Designing a Minibinder for a DjlA N-Terminal Domain

A surface that mixes charged side chains, hydrophobic patches and exposed backbone poses a chemical problem: a binder must cover the nonpolar parts while compensating the polar groups it takes out of water. The site studied here was such a surface, on the co-chaperone DjlA N-terminal domain-containing protein from Myxococcia. No binding was measured; every structure and effect described here was predicted.

Target sequence: MINIRRATIFRLRDRLKETGARPSIVVASGDSVLARAGILPPEEAAAVQSIEPVLEMMFLMMAADGTLSEEERVVIRGAVRELTEGFVRSATINAMLTGYEEHLARDGQEARLDSIVATLGDDAPGAESAFILAAAVAFADEKIEDAENELLDTFAEKAGISEERANQLLDELEQDWKTES

Starting binder, 72 residues: MMTFEEIIEIIKKLKEEGNYAEAFKTLKEILRQIYRDNGGNSDYLTYEELDELEDIYDELYDIVLEKEKAQQ

Predicted starting complex, target first:
């Protein structure tokens, strides 16, 4: 059962709001996951841009066989709703998730990690947010499988998160878990 | 804790009164509270019920957006 702790999601929301200036609206291309959603209102487009690489990282952690269960989809929609304060429609989230499934099947996990890292660029707070959310998904099962640990380590290496910093982030997540227990 | 039927009745009443902005705001906060209380896991609503609420939310979102455009 996936259960992202309230303290964790609130901290991520606040961090995403504090990291700042929103980029220009990304024009949907034929390859963009947003192409299925059509033209987004400006508020929704801004919210999507702030969370997209974080959401794809969460997807990769949850989609062990390349697809999501209904429980996993509900968890993702709830998390996105809280992180974006309700500014993203469920239809938009579903279109993004369908696109991530297609891209994973087409490109493979490593290529999608490279894409996430490229999108994040030099945004260290965004990379840490993606790491924390992915780790929180793994922690919600009350076990971390070897494949999940390896994915987190690979992402951290590609995103420039040091081993020491990654351990600090995991300690904070564990504290959030214990505080709400 | 609100049941699905209680949530639907509240939203229907607001829609019948023509109060779409309030219906949207109310449902948005209900959905956010469900997440905050359960960490994204709902033990008191089925996944089908949550999906229906999400569909209603999207409908209300579109109605409110269209009304805002008409007022420009």
């Amino acid at each position: 059962m996936i259960n992202i702790r309230r303290a964790t999601i609130f901290r991520l929301r606040d961090r995403l709001k504090e990291t700042g200036a929103r980029p220009s609206i990304v024009v949907a291309s034929g390859d963009s996951v947003l192409a299925r959603a059509g033209i987004l209102p400006p508020e929704e487009a801004a919210a999507v841009q702030s969370i997209e690489p974080v959401l794809e990282m969460m997807f990769l952690m949850m989609a062990a066989d390349g697809t999501l269960s209904e429980e996993e989809r509900v968890v993702i929609r709830g998390a996105v709703r809280e992180l974006t304060e309700g500014f993203v429609r469920s239809a938009t989230i579903n279109a993004m998730l369908t696109g991530y499934e297609e891209h994973l099947a087409r490109d493979g996990q490593e290529a999608r990690l490279d894409s996430i890292v490229a999108t994040l660029g030099d945004d260290a707070p965004g990379a840490e947010s993606a790491f924390i959310l992915a780790a929180a998904v793994a922690f919600a099962d009350e076990k971390i499988e070897d494949a999940e640990n390896e994915l987190l380590d690979t992402f951290a290496e590609k995103a420039g998160i040091s081993e020491e910093r990654a351990n600090q982030l995991l300690d904070e997540l564990e504290q959030d878990w214990k505080t709400e227990s | 804790m609100m049941t699905f039927e209680e949530i639907i009745e509240i939203i229907k009443k607001l829609k019948e009164e023509g109060n779409y902005a309030e219906a949207f705001k109310t449902l948005k906060e209900i959905l956010r509270q469900i997440y905050r209380d359960n960490g994204g896991n709902s033990d008191y609503l089925t996944y089908e019920e949550l999906d229906e609420l999400e569909d209603i939310y999207d409908e209300l979102y579109d109605i409110v957006l269209e009304k805002e455009k008409a007022q420009q």

The binder's second helix lay against target Ile9, Phe10 and the stretch from Gly78 to Gly86. Its third helix ran past target Val74 and Arg77 to the loop carrying Phe87 and Arg89. Each variant was built on, and compared with, the best design so far, called the template. Edits always refer to binder residues.

1. For Arg32Lys, the predicted change in binding was negligible, and the template was kept. In the second helix, Arg32 had formed a salt bridge with target Glu82 and rested against Arg81 and Glu85, close to the like charge of Arg13. Lysine only grazed Arg81 and Glu82, and binder Tyr35 rearranged its contacts. That particular salt bridge therefore seemed dispensable.

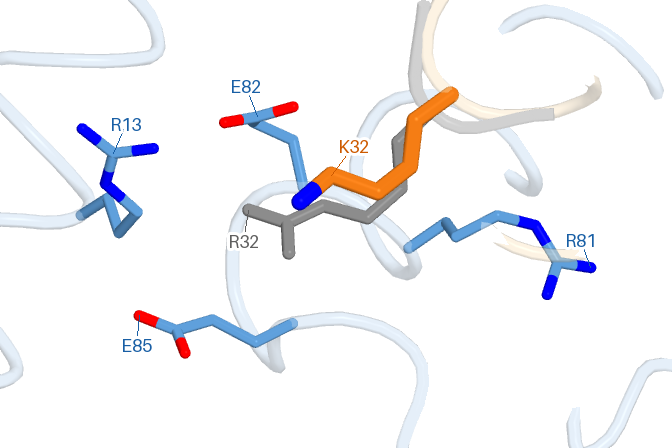
Arg32Lys near target Arg13, Arg81, Glu82 and Glu85, with the old side chain in gray, the new one in orange and target residues in blue. In every panel, a dashed line is a polar contact in that particular model; a bond that most other predictions lack is treated as absent in the text.

2. In the Arg32Asn variant, predicted recognition of the target was poorer, and the edit was dropped. The complex could not be modelled reliably, so no new contacts could be assigned. Since lysine had been tolerated, the position probably needed length, positive charge or both. Asparagine offers neither and also favors helices less.

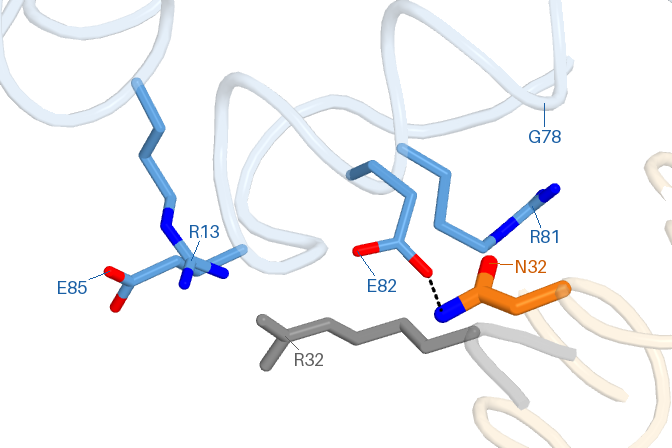
Arg32Asn near target Arg13, Gly78, Arg81, Glu82 and Glu85.

3. In this model, Tyr35Trp appeared to leave the binder better at binding the target, and the variant became the template. From the second helix, Tyr35 had lain against target Ile9, Gly78, Ala79 and Glu82. Tryptophan kept these contacts, reached Ile4 and formed a hydrogen bond to the backbone of Val75. Small residues such as glycine and alanine leave room on a helix face, and the larger indole probably filled it better while supplying an NH donor. Elsewhere, binder Asn41 gained a hydrogen bond to the target's Ile2 backbone, and binder Arg32 lost touch with Glu85.

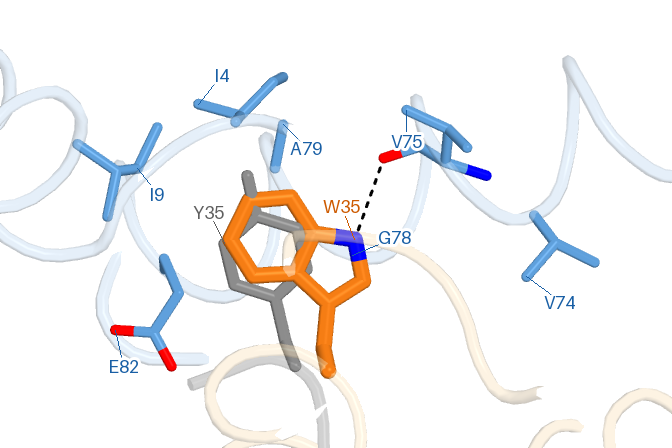
Tyr35Trp among target Ile4, Ile9, Val74, Val75, Gly78, Ala79 and Glu82.

4. Gly39Tyr+Tyr61Arg left the binder a much weaker one by prediction, and neither edit was kept. Gly39, in the loop after the second helix, had made a backbone-to-backbone hydrogen bond with target Ile4. Tyr61, in the third helix, had hydrogen-bonded to the backbone of target Phe87 and leaned on Phe87 and Arg89. The variant had no trustworthy placement on the target. Crowding in the loop or repulsion from target Arg89 could have been responsible, but this variant could not distinguish them.

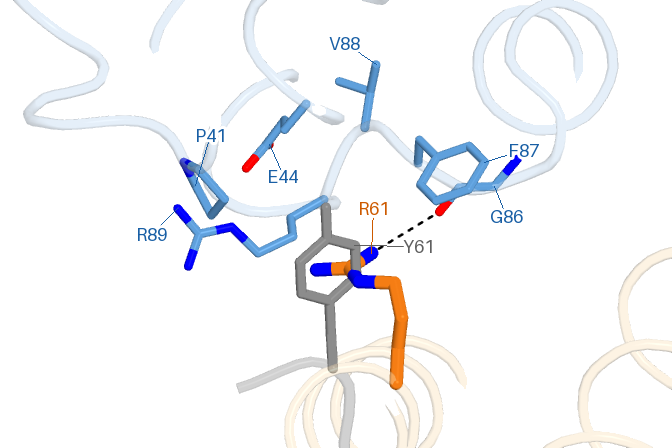
Tyr61Arg near target Pro41, Glu44, Gly86, Phe87, Val88 and Arg89.

5. Predicted binding by the Glu54Arg+Tyr57Asp variant trailed far behind that of the template, which was retained. In the third helix, Glu54 had formed salt bridges with target Arg77 and Arg81 and a hydrogen bond with Ser90, while Tyr57 had bonded to the Gly86 backbone. Again the binding geometry was uncertain. Placing an arginine among arginines was a plausible cause, but aspartate may also have been too short to replace tyrosine, and neither edit was tested alone.

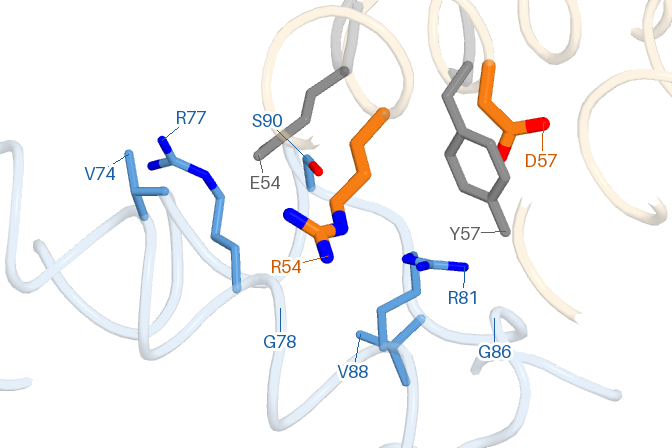
Glu54Arg+Tyr57Asp near target Val74, Arg77, Gly78, Arg81, Gly86, Val88 and Ser90.

6. Gly39Tyr alone produced essentially no change in predicted binding and was not adopted. The backbone hydrogen bond to target Ile4 gave way to packing against Asn3 and Ile4, apparently an even trade, and binder Arg32 stopped packing against Glu82. Because the loop accepted tyrosine, the loss in variant 4 probably arose from Tyr61Arg.

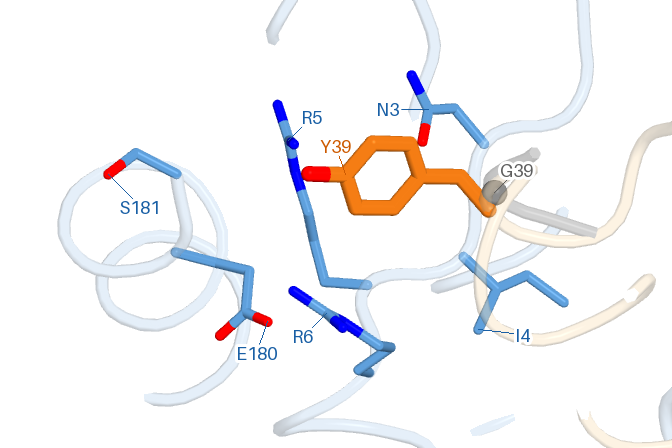
Gly39Tyr with target Asn3, Ile4, Arg5, Arg6, Glu180 and Ser181.

7. In the Arg36Phe variant, modelled recognition of the target was better, and the edit joined Trp35 in the template. Arg36, in the second helix, had contacted target Arg6, Phe10 and Glu82, forming a salt bridge with the last. Phenylalanine gave up the bridge but kept those neighbors and added Ile9. A nonpolar ring likely suited Ile9 and Phe10 better, and it removed a positive charge beside Arg6. The gain came despite the loss of binder Lys28's packing on Gly86, Asp37's salt bridge to Arg6 and Asn41's hydrogen bond to Ile2.

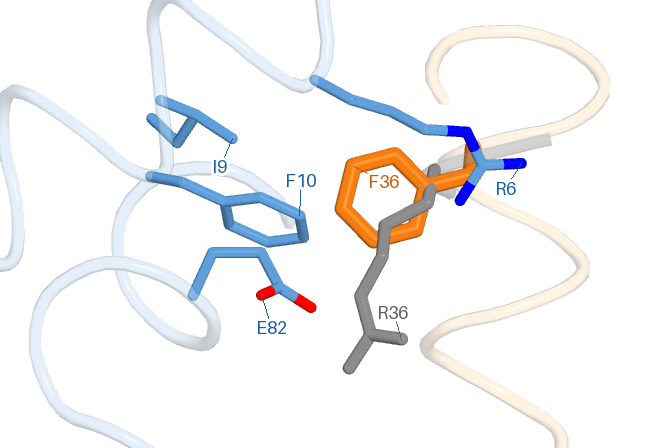
Arg36Phe beside target Arg6, Ile9, Phe10 and Glu82.

8. In the model, Lys28Tyr+Asp62Met appeared to make the binder better at binding, and both edits were carried forward. In the second helix, Lys28 had hydrogen-bonded to the backbone of target Glu85, whereas tyrosine lay across Arg81, Glu85 and Gly86. In the third helix, Asp62 had formed a salt bridge with target Arg89, whereas methionine packed against Arg89 and Pro41. Both edits exchanged a polar interaction for broader packing, plausibly exploiting the aliphatic stems of the target's charged residues. Their separate contributions remained unknown.

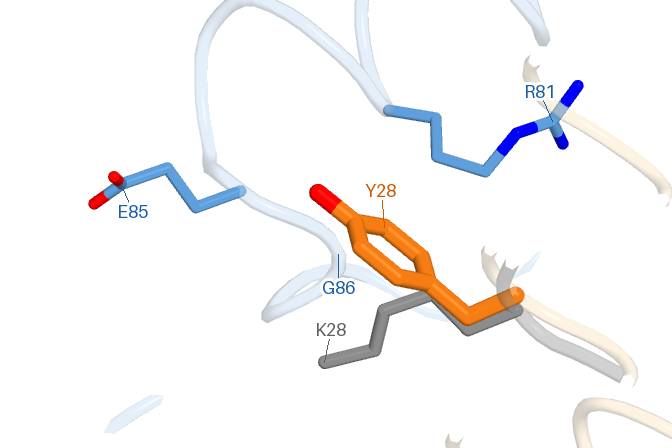
Lys28Tyr beside target Arg81, Glu85 and Gly86.

9. Asn41Ser left the binder about equally good by prediction, so the template stood. Both side chains touched target Met1 from the binder's loop, suggesting that either small polar residue could serve at this edge of the interface.

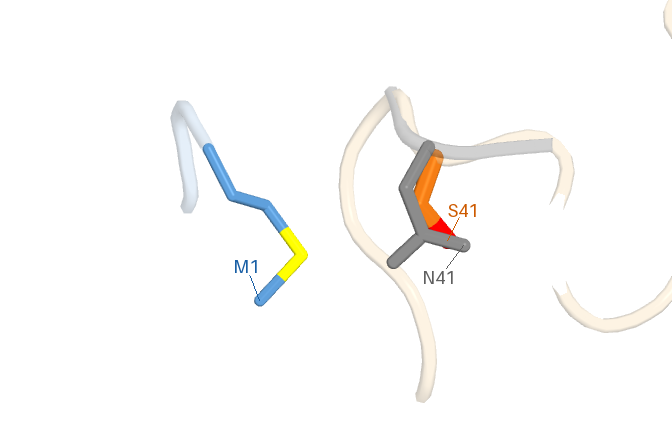
Asn41Ser next to target Met1.

10. Computed binding by the Lys15Met+Glu66Ala variant fell far short of the template's, and the pair was discarded. Neither position, in the first and third helices respectively, touched the target consistently before or after. Yet the binder shifted: its Tyr28 left target Arg81, Glu85 and Gly86 for Glu82, and its Glu29 formed a salt bridge with Arg6. Direct contacts at the edited positions did not explain the result.

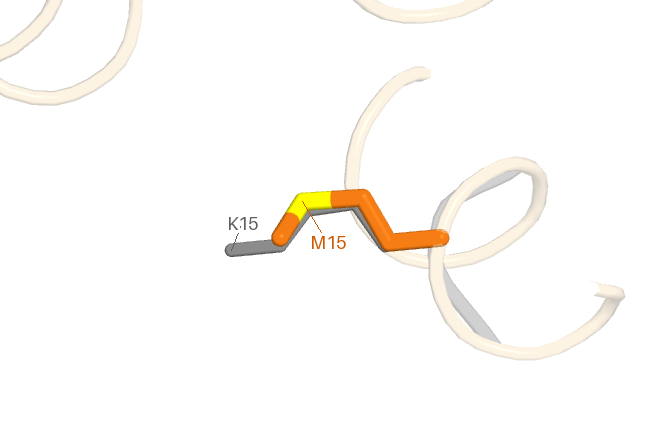
Lys15Met, with the old binder superimposed on the new pose and no target residue near enough to draw.

11. For Tyr61Phe, the predicted change in binding was a large decrease, and tyrosine was retained. Phenylalanine touched target Gly86 and Phe87, but the hydrogen bond to the Phe87 backbone and the contact with Arg89 were gone. The binder moved, its Tyr28 again sliding to Glu82 and its Arg32 approaching the like charge of target Arg6. Since the edit removed only a hydroxyl, that group probably helped hold the binder in register.

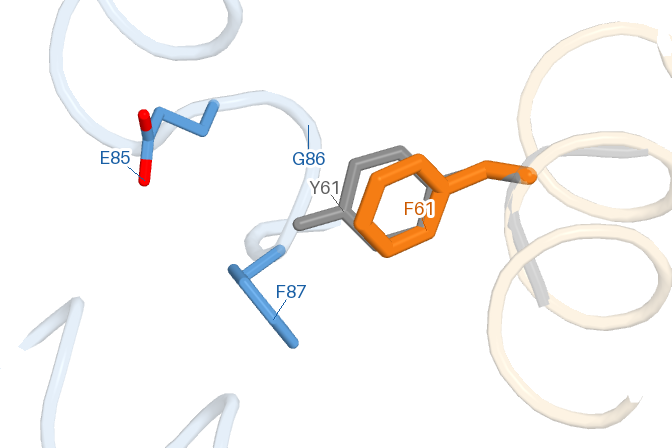
Tyr61Phe near target Glu85, Gly86 and Phe87, with the old binder superimposed on the new pose.

12. In the Lys15Met+Leu65Val variant, predicted recognition was intact, and the template was unchanged. Position 15 stayed out of steady contact, and in the third helix valine touched target Pro41 as leucine had. This tolerance of Met15 suggested that the loss in variant 10 came from Glu66Ala, alone or in combination.

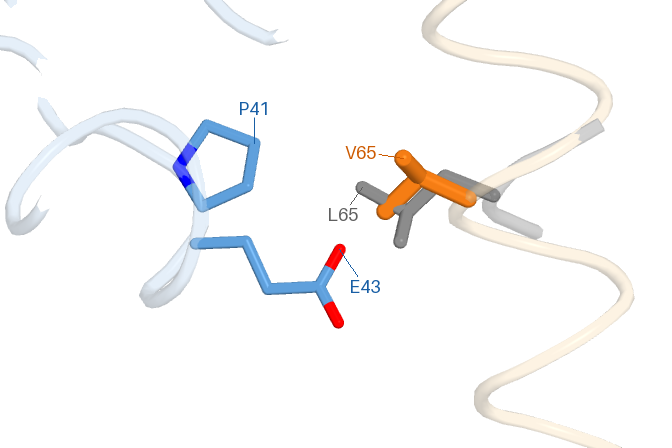
Leu65Val near target Pro41 and Glu43.

13. In this model, Tyr61His appeared to leave the binder far worse at binding, and it was set aside. Histidine touched target Gly86 and bonded to its backbone instead of Phe87's, while the binder shifted much as it had with phenylalanine. Taken with variants 4 and 11, this suggested that neither a ring nor a hydrogen-bond donor sufficed unless it had tyrosine's reach and geometry.

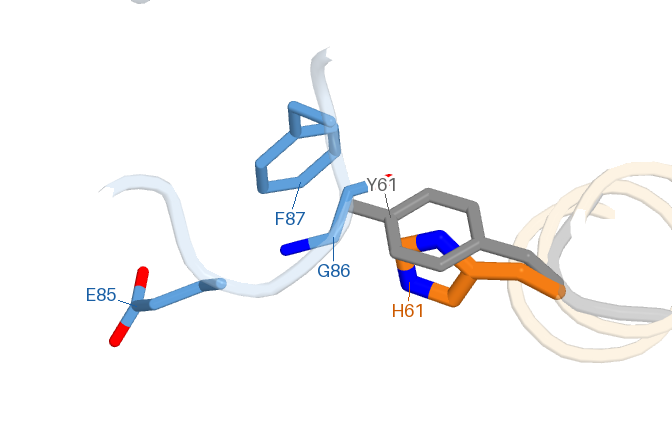
Tyr61His near target Glu85, Gly86 and Phe87, with the old binder superimposed on the new pose.

14. Glu9Lys+Asp37Asn left the binder's predicted strength about the same and was not carried forward. Neither position, in the first and second helices respectively, made a lasting target contact before or after, which may explain why even a charge reversal passed without effect.

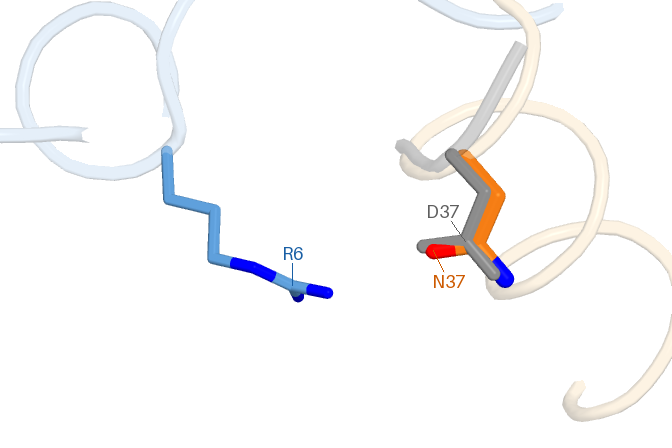
Asp37Asn near target Arg6.

15. Expected binding by the Asp37Asn+Leu50Tyr variant resembled that of the template, which again remained. Asn37 merely brushed target Arg6, and in the third helix Tyr50 rested on target Val74 as leucine had. The added bulk found no new partner.

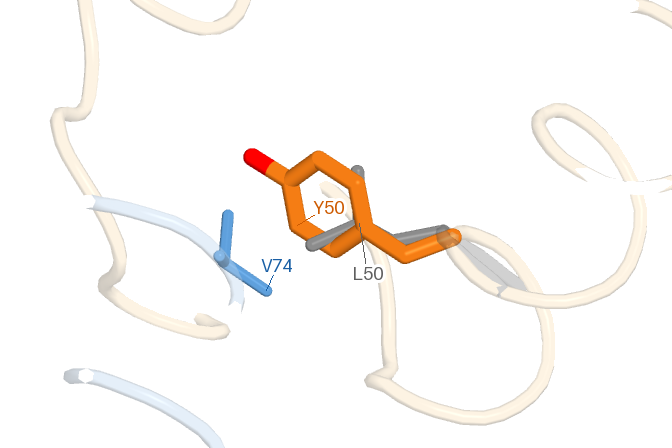
Leu50Tyr against target Val74.

The best design overall was variant 8, carrying Lys28Tyr+Tyr35Trp+Arg36Phe+Asp62Met. It was predicted to bind far better than the starting design, with a confidently modelled interface.

Final sequence: MMTFEEIIEIIKKLKEEGNYAEAFKTLYEILRQIWFDNGGNSDYLTYEELDELEDIYDELYMIVLEKEKAQQ

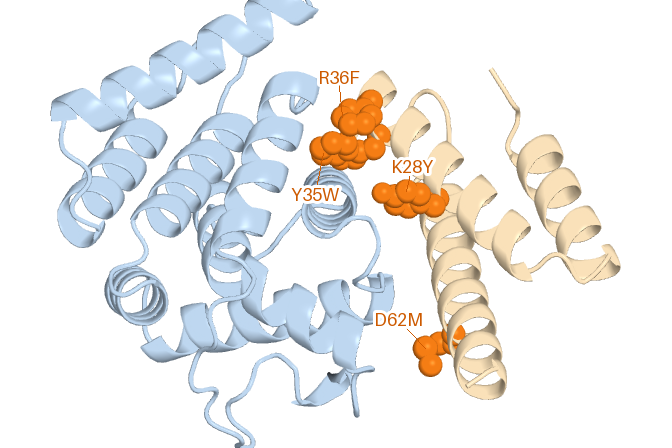
The final complex, with the target in pale blue, the binder in pale orange and side chains that differ from the start as orange spheres.

The predictions favored large aromatic side chains on the binder's second helix: Trp35 over target Ile4, Ile9, Gly78 and Ala79, and Phe36 against target Ile9 and Phe10. They also favored Tyr28 and Met62, as a pair, for packing at the interface margins. The polar features worth preserving were a long, basic residue at binder position 32, the pair of Glu54 and Tyr57 facing target Arg77, Arg81 and Gly86, and especially Tyr61 with its bond to the target's Phe87 backbone. Binder positions 39, 41, 50 and 65 tolerated the replacements tried. The predictions argued against asparagine at 32, the Glu54Arg+Tyr57Asp combination, any tested substitute for Tyr61 and, less certainly, alanine in place of Glu66.